# Side-chain changes in a nanobody against a PIN domain protein

The target was a PIN domain-containing protein from Sphingobacteriaceae.

Target sequence: MSGNVIFDTNIVIYLSKKLLAPEKVFTENIMYSISIISKMELLGYAFNSNLEENYISDLIDSLNVVPLNDAVVNMTISIRKNNRIKLPDAIIYATAQVMNGKLLTNNISDFEKLNGSVELFNPLNS

Starting nanobody, numbered sequentially: QVQLVESGGGLVQPGRSLRLSCAASGYTFRILLMAWYRQAPGKQRELVASILGVSLPDYADSVKGRFTISRDNGKNTVYLQMNSLKPEDTAVYYCNVNGKKYWGQGTQVTVSS

Predicted complex (target, then binder):
């Protein structure tokens, strides 16, 4: 495994709505993942159409969905003890940290304040 | 090493159809994005169609409504159904996976009377 990329919830939305070109995001030898919390956020809304729901579900099925295992939970607790951050964002950042991966997000500022080791990248500004 | 083998090209008259196939092998990761590019003589390689997962296709404006990309869910094989072909579609067609820099040999499509 050459590397890991974790998508913030919004990145999945932008891909599904064709607001982010997939060829600018995907490259070889990378495992693409989301947190289980992102899956809950994406599928937990009342969709206006089955087509929209199917797009999101298919994309999620193509990704590695990372559970709230002990490593992620313990990392999330540590992050929240030392930072003012919303729980979903802490879980997403912790997931990237545990996987030693890069976090793709359009909200760089929300994560930069953590002063952590996770590489952040906004694919909308490339 | 991932290997890409394109097939299905040929010489056809305008208005006819062709179906291109590309088989990917030698991978160790799930292939999320598959795409078709084309390159006409003297021009830059351009994206024709892509598919993310099995149900999120996207198309260049010049081929919308005429071309359909699809993917076999159980195999890493991508297809391009090309209907209502025009002389402007003449090019070597290449497939691509997960935005790789590597390209196969391509398959020639020639649309001419």
């Amino acid at each position: 495994m050459s590397g890991n990329v974790i998508f913030d919830t919004n990145i999945v939305i932008y891909l599904s709505k064709k607001l982010l070109a997939p060829e600018k995001v995907f490259t070889e030898n990378i495992m693409y993942s989301i947190s289980i919390i992102s899956k809950m956020e994406l599928l937990g809304y009342a969709f206006n159409s089955n087509l929209e729901e199917n797009y999101i579900s298919d994309l999620i099925d193509s990704l590695n969905v990372v559970p709230l295992n002990d490593a992620v939970v313990n990392m999330t607790i540590s992050i929240r003890k030392n930072n003012r951050i919303k729980l979903p964002d802490a879980i997403i950042y912790a997931t990237a940290q545990v996987m030693n991966g890069k976090l793709l997000t359009n909200n760089i500022s929300d994560f930069e304040k953590l002063n952590g080791s996770v590489e952040l990248f906004n694919p909308l500004n490339s | 090493q991932v290997q890409l083998v394109e097939s299905g090209g040929g010489l056809v008259q305008p208005g006819r159809s062709l179906r291109l196939s590309c088989a990917a092998s030698g991978y160790t990761f799930r292939i999320l994005l598959m795409a078709w590019y084309r390159q006409a003589p003297g021009k830059q390689r351009e994206l024709v169609a892509s598919i993310l997962g099995v149900s999120l296709p996207d198309y260049a404006d010049s081929v919308k409504g005429r071309f359909t990309i699809s993917r076999d869910n159980g195999k890493n094989t991508v297809y391009l159904q090309m209907n209502s072909l025009k002389p402007e579609d003449t090019a070597v067609y290449y497939c691509n996976v997960n935005g790789k820099k590597y390209w196969g040999q391509g398959t020639q499509v020639t649309v001419s009377s």

All structures and binding effects were computed, and none was measured.

## 1. Leu33Val and Asn98His

The Leu33Val/Asn98His variant was predicted to bind the target about as well as the template, meaning the best design so far. The changes lay in the binder's CDR1 and CDR3 loops, respectively. Neither sequence docked convincingly, so there were no contacts to compare, and the starting design remained the template.

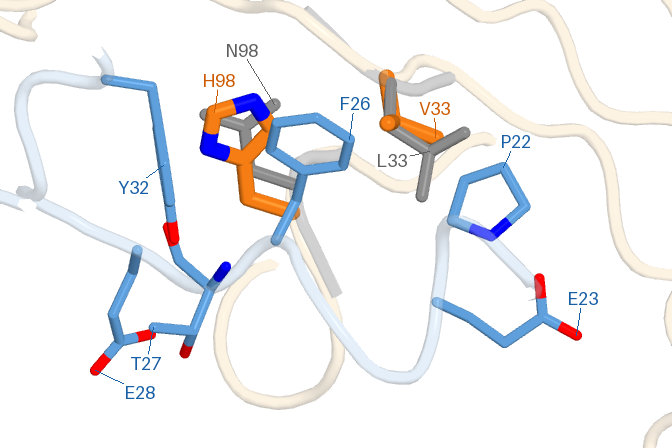
Leu33Val and Asn98His near target Pro22, Glu23 and Phe26, with old side chains gray, new ones orange and target residues blue. Dashes in these pictures mark polar contacts in a single prediction; a bond that most other predictions lack is treated as absent in the text.

## 2. Asn98Gly

Once Asn98Gly was in the sequence, predicted affinity was far higher. The binder now settled into a credible pose, with Gly98 just grazing the target's Phe26, Thr27 and Glu28 loop. Such faint contact could not explain the gain, though glycine's flexibility may have helped CDR3 settle. This variant became the template.

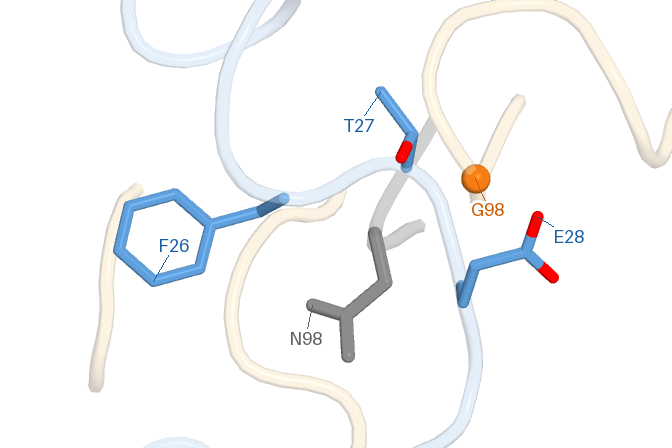
Asn98Gly beside target Phe26, Thr27 and Glu28.

## 3. Leu32Lys

With Leu32Lys, the binder was expected to bind much more weakly than the template. In CDR1, Leu32 had rested against target Phe26, Tyr32 and Ser62, whereas the lysine variant had no reliable pose. Burying a charge against this largely aromatic patch was probably costly. Leucine stayed.

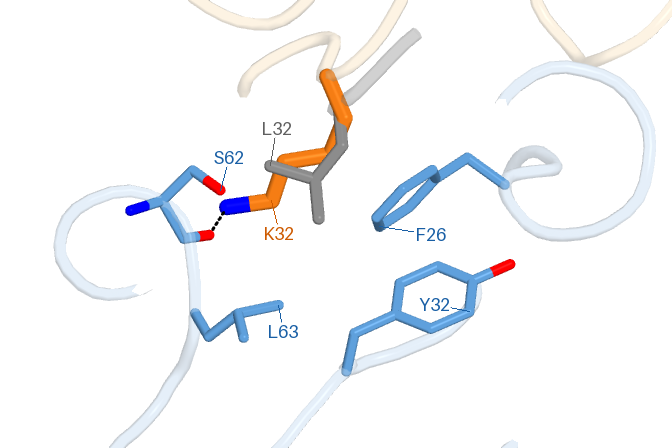
Leu32Lys with target Phe26, Tyr32 and Ser62.

## 4. Leu52Phe

Following Leu52Phe, the modelled complex showed severely impaired binding. Leu52 in CDR2 had fitted against target Pro22, Phe26 and Leu59. Phenylalanine kept the latter two but exchanged Pro22 for Ser62, and binder Leu33 lost touch with target Phe26. The ring seemed too bulky for this hydrophobic site, and the change was dropped.

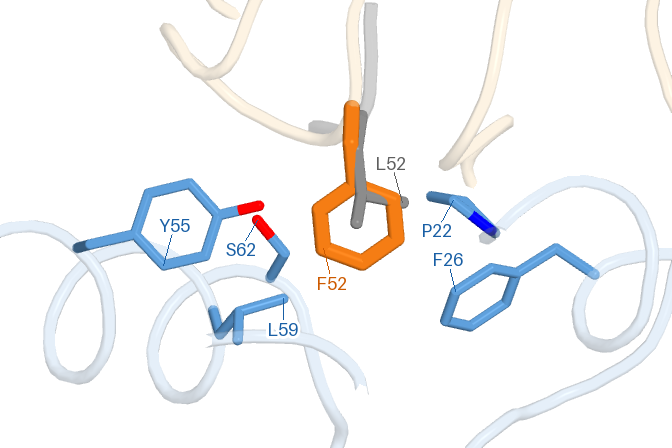
Leu52Phe among target Pro22, Phe26, Leu59 and Ser62.

## 5. Phe29Tyr and Gly98Gln

The Phe29Tyr/Gly98Gln variant was predicted to bind about as well as the template. In CDR1, Tyr29 still lay against target Asn29, Ile30 and Met31, while Gln98 leaned on target Phe26, so glycine was not the only workable residue at 98.

Binder residues 28 and 29 lost their backbone hydrogen bonds to target Asn29, and binder Asp58 lost its salt bridge to target Lys18. New contacts, including a hydrogen bond from binder Arg30 to the target's Asp61 backbone, may have compensated. Neither change was kept.

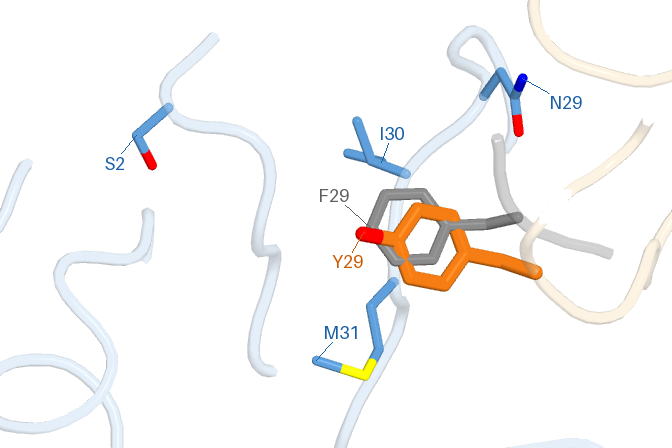
Phe29Tyr beside target Asn29, Ile30 and Met31.

## 6. Leu32Met

Once Leu32Met was in place, computed affinity was higher. Methionine met the same target residues as leucine: Phe26, Tyr32 and Ser62. Binder Val54 gained a backbone hydrogen bond to target Ser62, and binder Lys101 bonded to the target's Thr27 backbone, although binder Ser55 lost a hydrogen bond to target Asp58. The flexible, unbranched side chain may have let the surrounding loops seat better. This variant became the template.

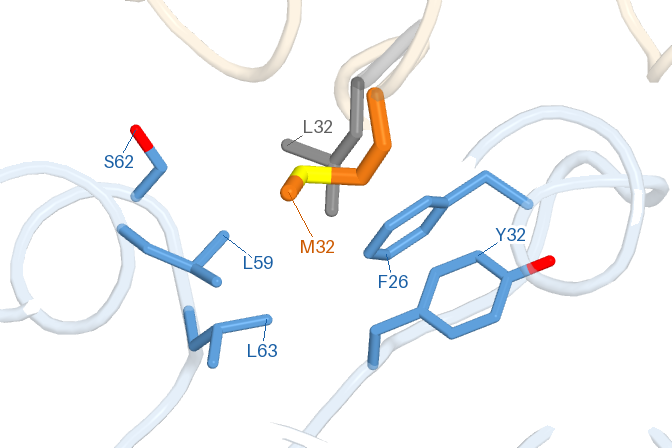
Leu32Met with target Phe26, Tyr32 and Ser62.

## 7. Tyr27Phe

The binder carrying Tyr27Phe was expected to bind far more weakly than the template. Tyr27 in CDR1 had lain against target Asn29, and removing only its hydroxyl left no dependable pose. That single packing contact did not account for so large an effect. Tyrosine was retained.

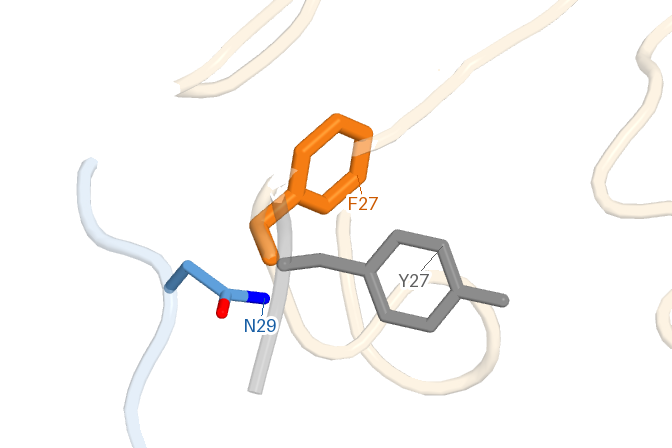
Tyr27Phe near target Asn29, with the variant overlaid on the earlier design's pose.

## 8. Ile31Gln

Following Ile31Gln, modelled binding was greatly impaired. Ile31 in CDR1 had made no consistent target contact, and glutamine merely brushed target Phe26, Ile30, Met31 and Tyr32. However, binder Thr28 and Phe29 lost their backbone hydrogen bonds to target Asn29, and binder Leu52 left target Pro22. Isoleucine may have been supporting the shape of CDR1, and it stayed.

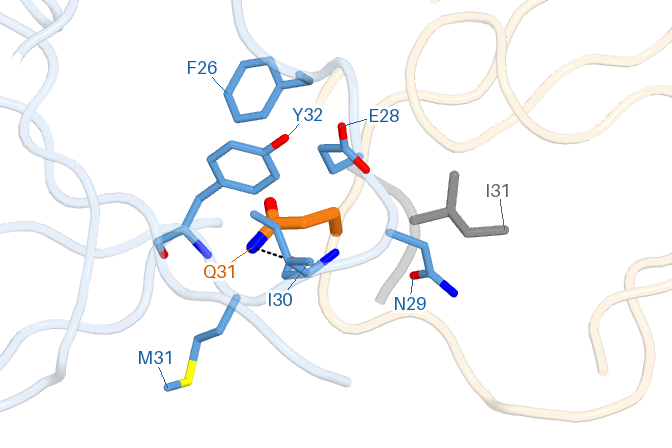
Ile31Gln near target Phe26, Ile30, Met31 and Tyr32.

## 9. Met32Phe

The Met32Phe variant was predicted to bind the target far worse. Phenylalanine kept methionine's contacts with target Phe26, Tyr32 and Ser62 and also reached Leu59 and Leu63. Touching more residues did not mean fitting better, and the rigid ring probably crowded a site suited to an aliphatic chain. The template kept methionine.

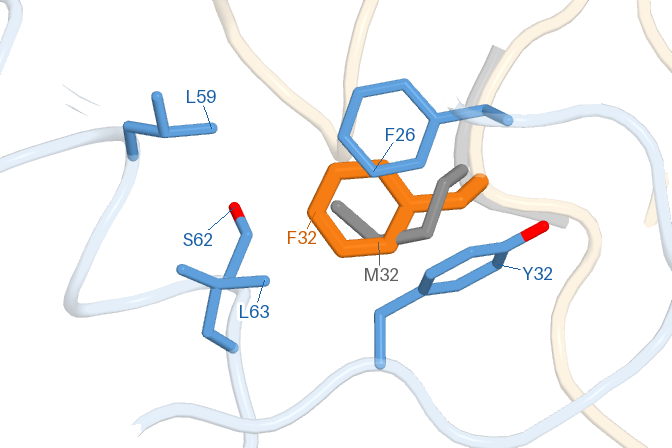
Met32Phe among target Phe26, Tyr32, Leu59, Ser62 and Leu63.

## 10. Gly99Glu

With Gly99Glu in the sequence, predicted affinity was much lower. Gly99 in CDR3 had skimmed target Glu23, Phe26 and Thr27, but the glutamate variant found no convincing pose. Added bulk, repulsion from target Glu23 or lost backbone freedom could each have contributed. Glycine stayed.

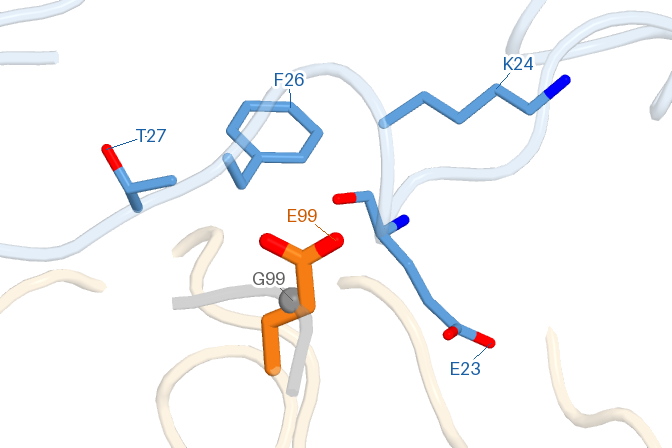
Gly99Glu near target Glu23, Phe26 and Thr27.

## 11. Leu56Ala

With Leu56Ala, the binder was expected to bind more weakly than the template. Leu56 in CDR2 had covered Tyr55, Asp58 and Leu59 on a target helix, and alanine made no lasting contact. Binder Val54 picked up target Asp58, apparently too little to replace the lost hydrophobic packing. The change was discarded.

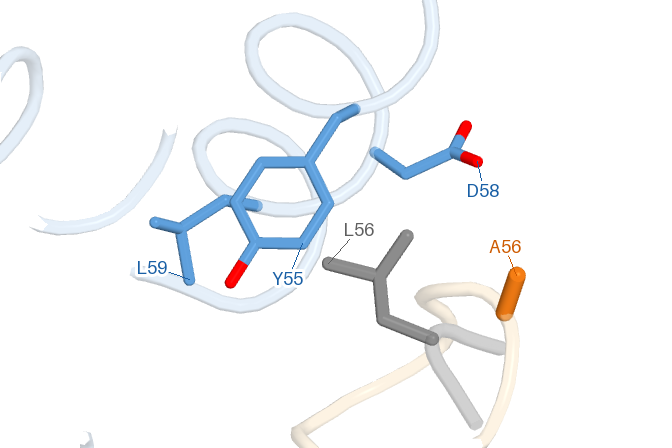
Leu56Ala facing target Tyr55, Asp58 and Leu59.

## 12. Tyr27His and Gly53Arg

Following Tyr27His and Gly53Arg, the modelled complex showed impaired binding. His27 traded packing against target Asn29 for a backbone hydrogen bond to it, while binder Thr28 and Phe29 lost theirs. In CDR2, Gly53 had grazed target Ser62, and arginine found no regular partner. CDR1's grip appeared to loosen, but the two effects could not be separated. Neither change was kept.

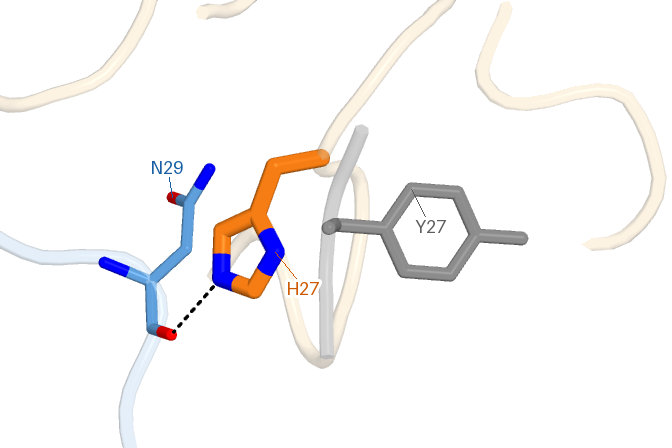
Tyr27His beside target Asn29.

## 13. Ile31Tyr and Leu52Phe

The Ile31Tyr/Leu52Phe variant was predicted to bind far worse. No trustworthy pose remained to replace the one in which Leu52 met target Pro22, Phe26 and Leu59 and Ile31 had no steady partner. Leu52Phe had already fared badly alone, so this said little about tyrosine at 31. The template stood.

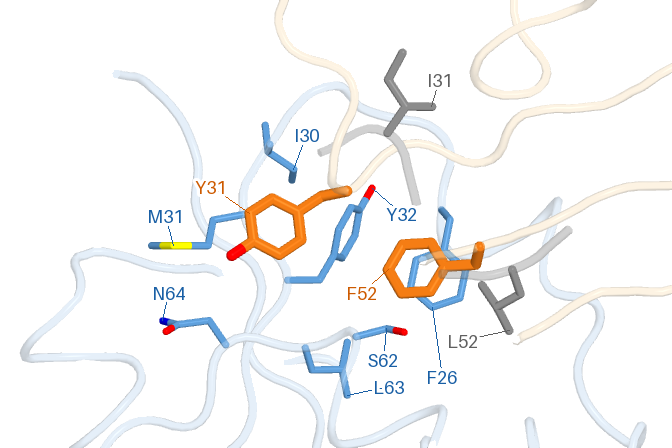
Ile31Tyr and Leu52Phe with target Phe26, Ile30, Tyr32 and Ser62.

## 14. Met32Glu

Once Met32Glu was introduced, computed affinity was far lower. Methionine's packing against target Phe26, Tyr32 and Ser62 gave way to uncertain docking. Together with the lysine result, this suggested that the patch disfavored charge of either sign. Methionine stayed.

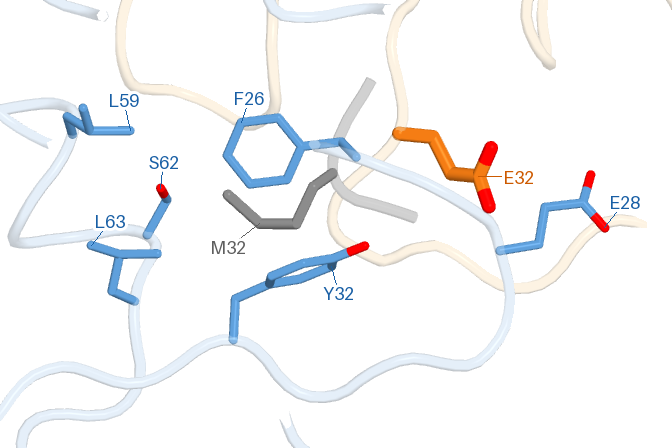
Met32Glu with target Phe26, Tyr32 and Ser62.

## 15. Phe29Gln and Leu56Phe

The binder carrying Phe29Gln and Leu56Phe was expected to bind much more weakly than the template. Gln29 kept the backbone hydrogen bond to target Asn29 and the packing on Asn29, Ile30 and Met31. Phe56 reached only target Tyr55, giving up Asp58 and Leu59. Binder Thr28 added a hydrogen bond to target Asn29, but binder Val54 and Lys101 lost theirs to target Ser62 and Thr27. A poorer fit at 56, a less hydrophobic residue at 29, or both may have been responsible. Both changes were dropped.

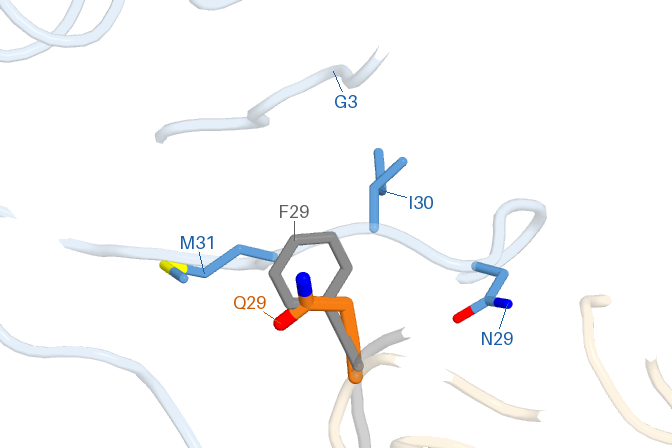
Phe29Gln beside target Asn29, Ile30 and Met31.

## 16. Ile31His

Following Ile31His, predicted binding was sharply impaired. Neither side chain touched the target consistently, yet binder Thr28 and Phe29 again lost their backbone hydrogen bonds to target Asn29, and Phe29 left target Ile30. The resemblance to Ile31Gln supported a loop-shaping role for isoleucine, which was retained.

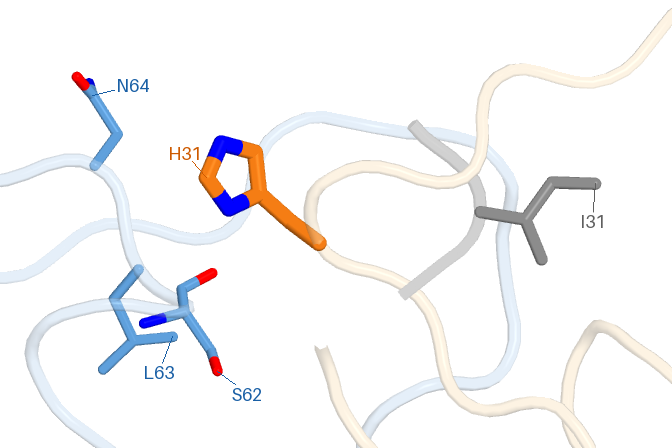
Ile31His near target Ser62, Leu63 and Asn64, with the old binder overlaid on the new pose.

## 17. Lys101Glu

The Lys101Glu variant was predicted to bind the target worse. Lys101 in CDR3 had formed a salt bridge with target Glu28 and a hydrogen bond to the target's Thr27 backbone. Glutamate kept neither, as would be expected of a negative charge facing an acidic loop. Lysine stayed.

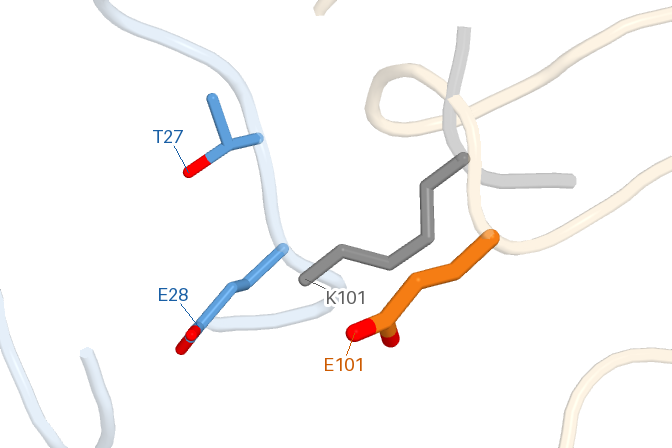
Lys101Glu opposite target Thr27 and Glu28.

## 18. Leu33His

With Leu33His in place, modelled affinity was essentially unchanged. Histidine preserved leucine's contacts with target Pro22 and Glu23 and added Phe26. This partly polar surface seemed to accept either side chain, and the template kept leucine.

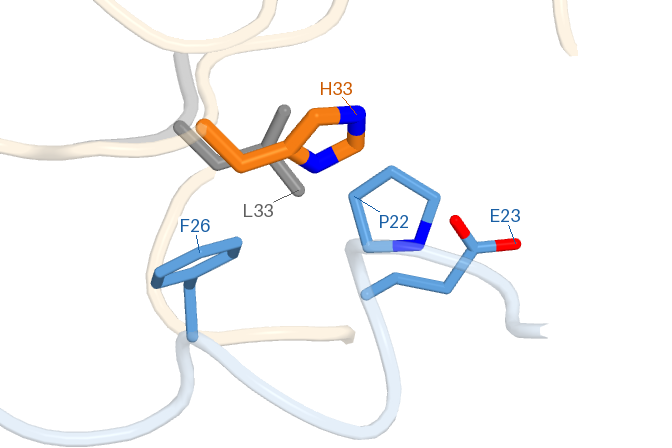
Leu33His against target Pro22, Glu23 and Phe26.

## 19. Phe29Tyr and Val54His

With Phe29Tyr and Val54His, the binder was expected to bind more strongly than the template. Tyr29 preserved phenylalanine's contacts with target Asn29, Ile30 and Met31, including the backbone hydrogen bond. In CDR2, His54 kept valine's backbone hydrogen bond to target Ser62, added one to the target's Asp61 backbone, and nestled against both residues. Histidine's polar ring plausibly suited this polar stretch of helix, but neither change was tested alone. Both were carried forward.

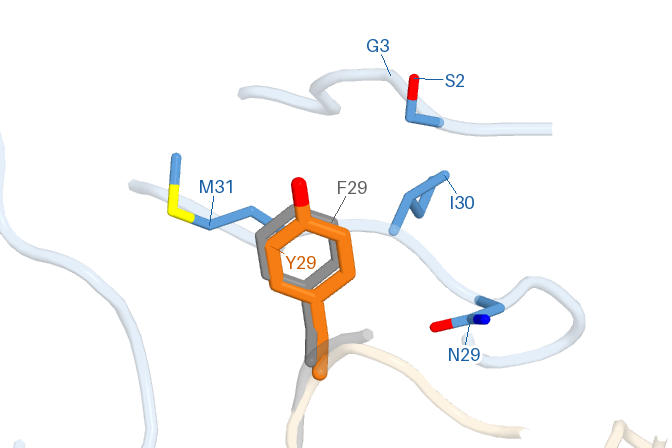
Phe29Tyr beside target Asn29, Ile30 and Met31.

## The best design

The best design combined Phe29Tyr, Leu32Met, Val54His and Asn98Gly. It docked with confidence and was predicted to bind far better than the starting nanobody.

Final sequence: QVQLVESGGGLVQPGRSLRLSCAASGYTYRIMLMAWYRQAPGKQRELVASILGHSLPDYADSVKGRFTISRDNGKNTVYLQMNSLKPEDTAVYYCNVGGKKYWGQGTQVTVSS

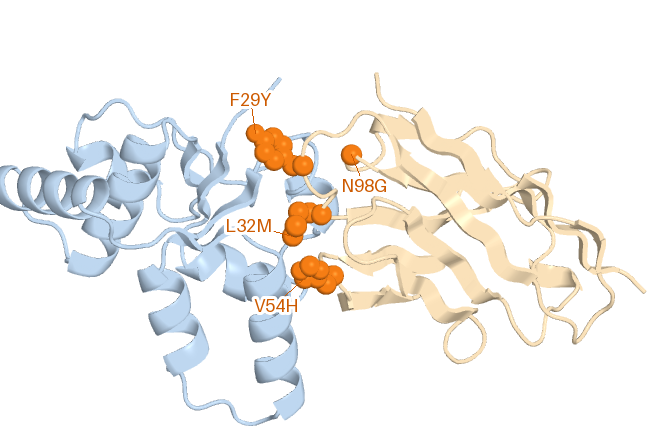
The whole final complex, with the target pale blue, the binder pale orange and side chains differing from the start as orange spheres.

## What this target wanted from a binder

The predictions favored aliphatic side chains at the center: binder Met32 and Leu52 around target Phe26, and binder Leu56 along the helix bearing target Tyr55 and Leu59. They disfavored phenylalanine at binder positions 32 and 52, charge at 32 and truncation at 56.

In CDR1, they favored Tyr27, an aromatic residue at 29, and backbone hydrogen bonds from Thr28 and residue 29 to target Asn29. Binder Ile31 was best left alone despite lacking a steady contact, whereas position 33 accepted leucine or histidine.

Polar contacts completed the favored interface: binder His54 with target Asp61 and Ser62, binder Asp58 with target Lys18, and binder Lys101 with target Thr27 and Glu28. In CDR3, the predictions favored glycine at 98 and 99, a positive charge at 101, and avoiding glutamate at 99 or 101, near the target's own acidic residues.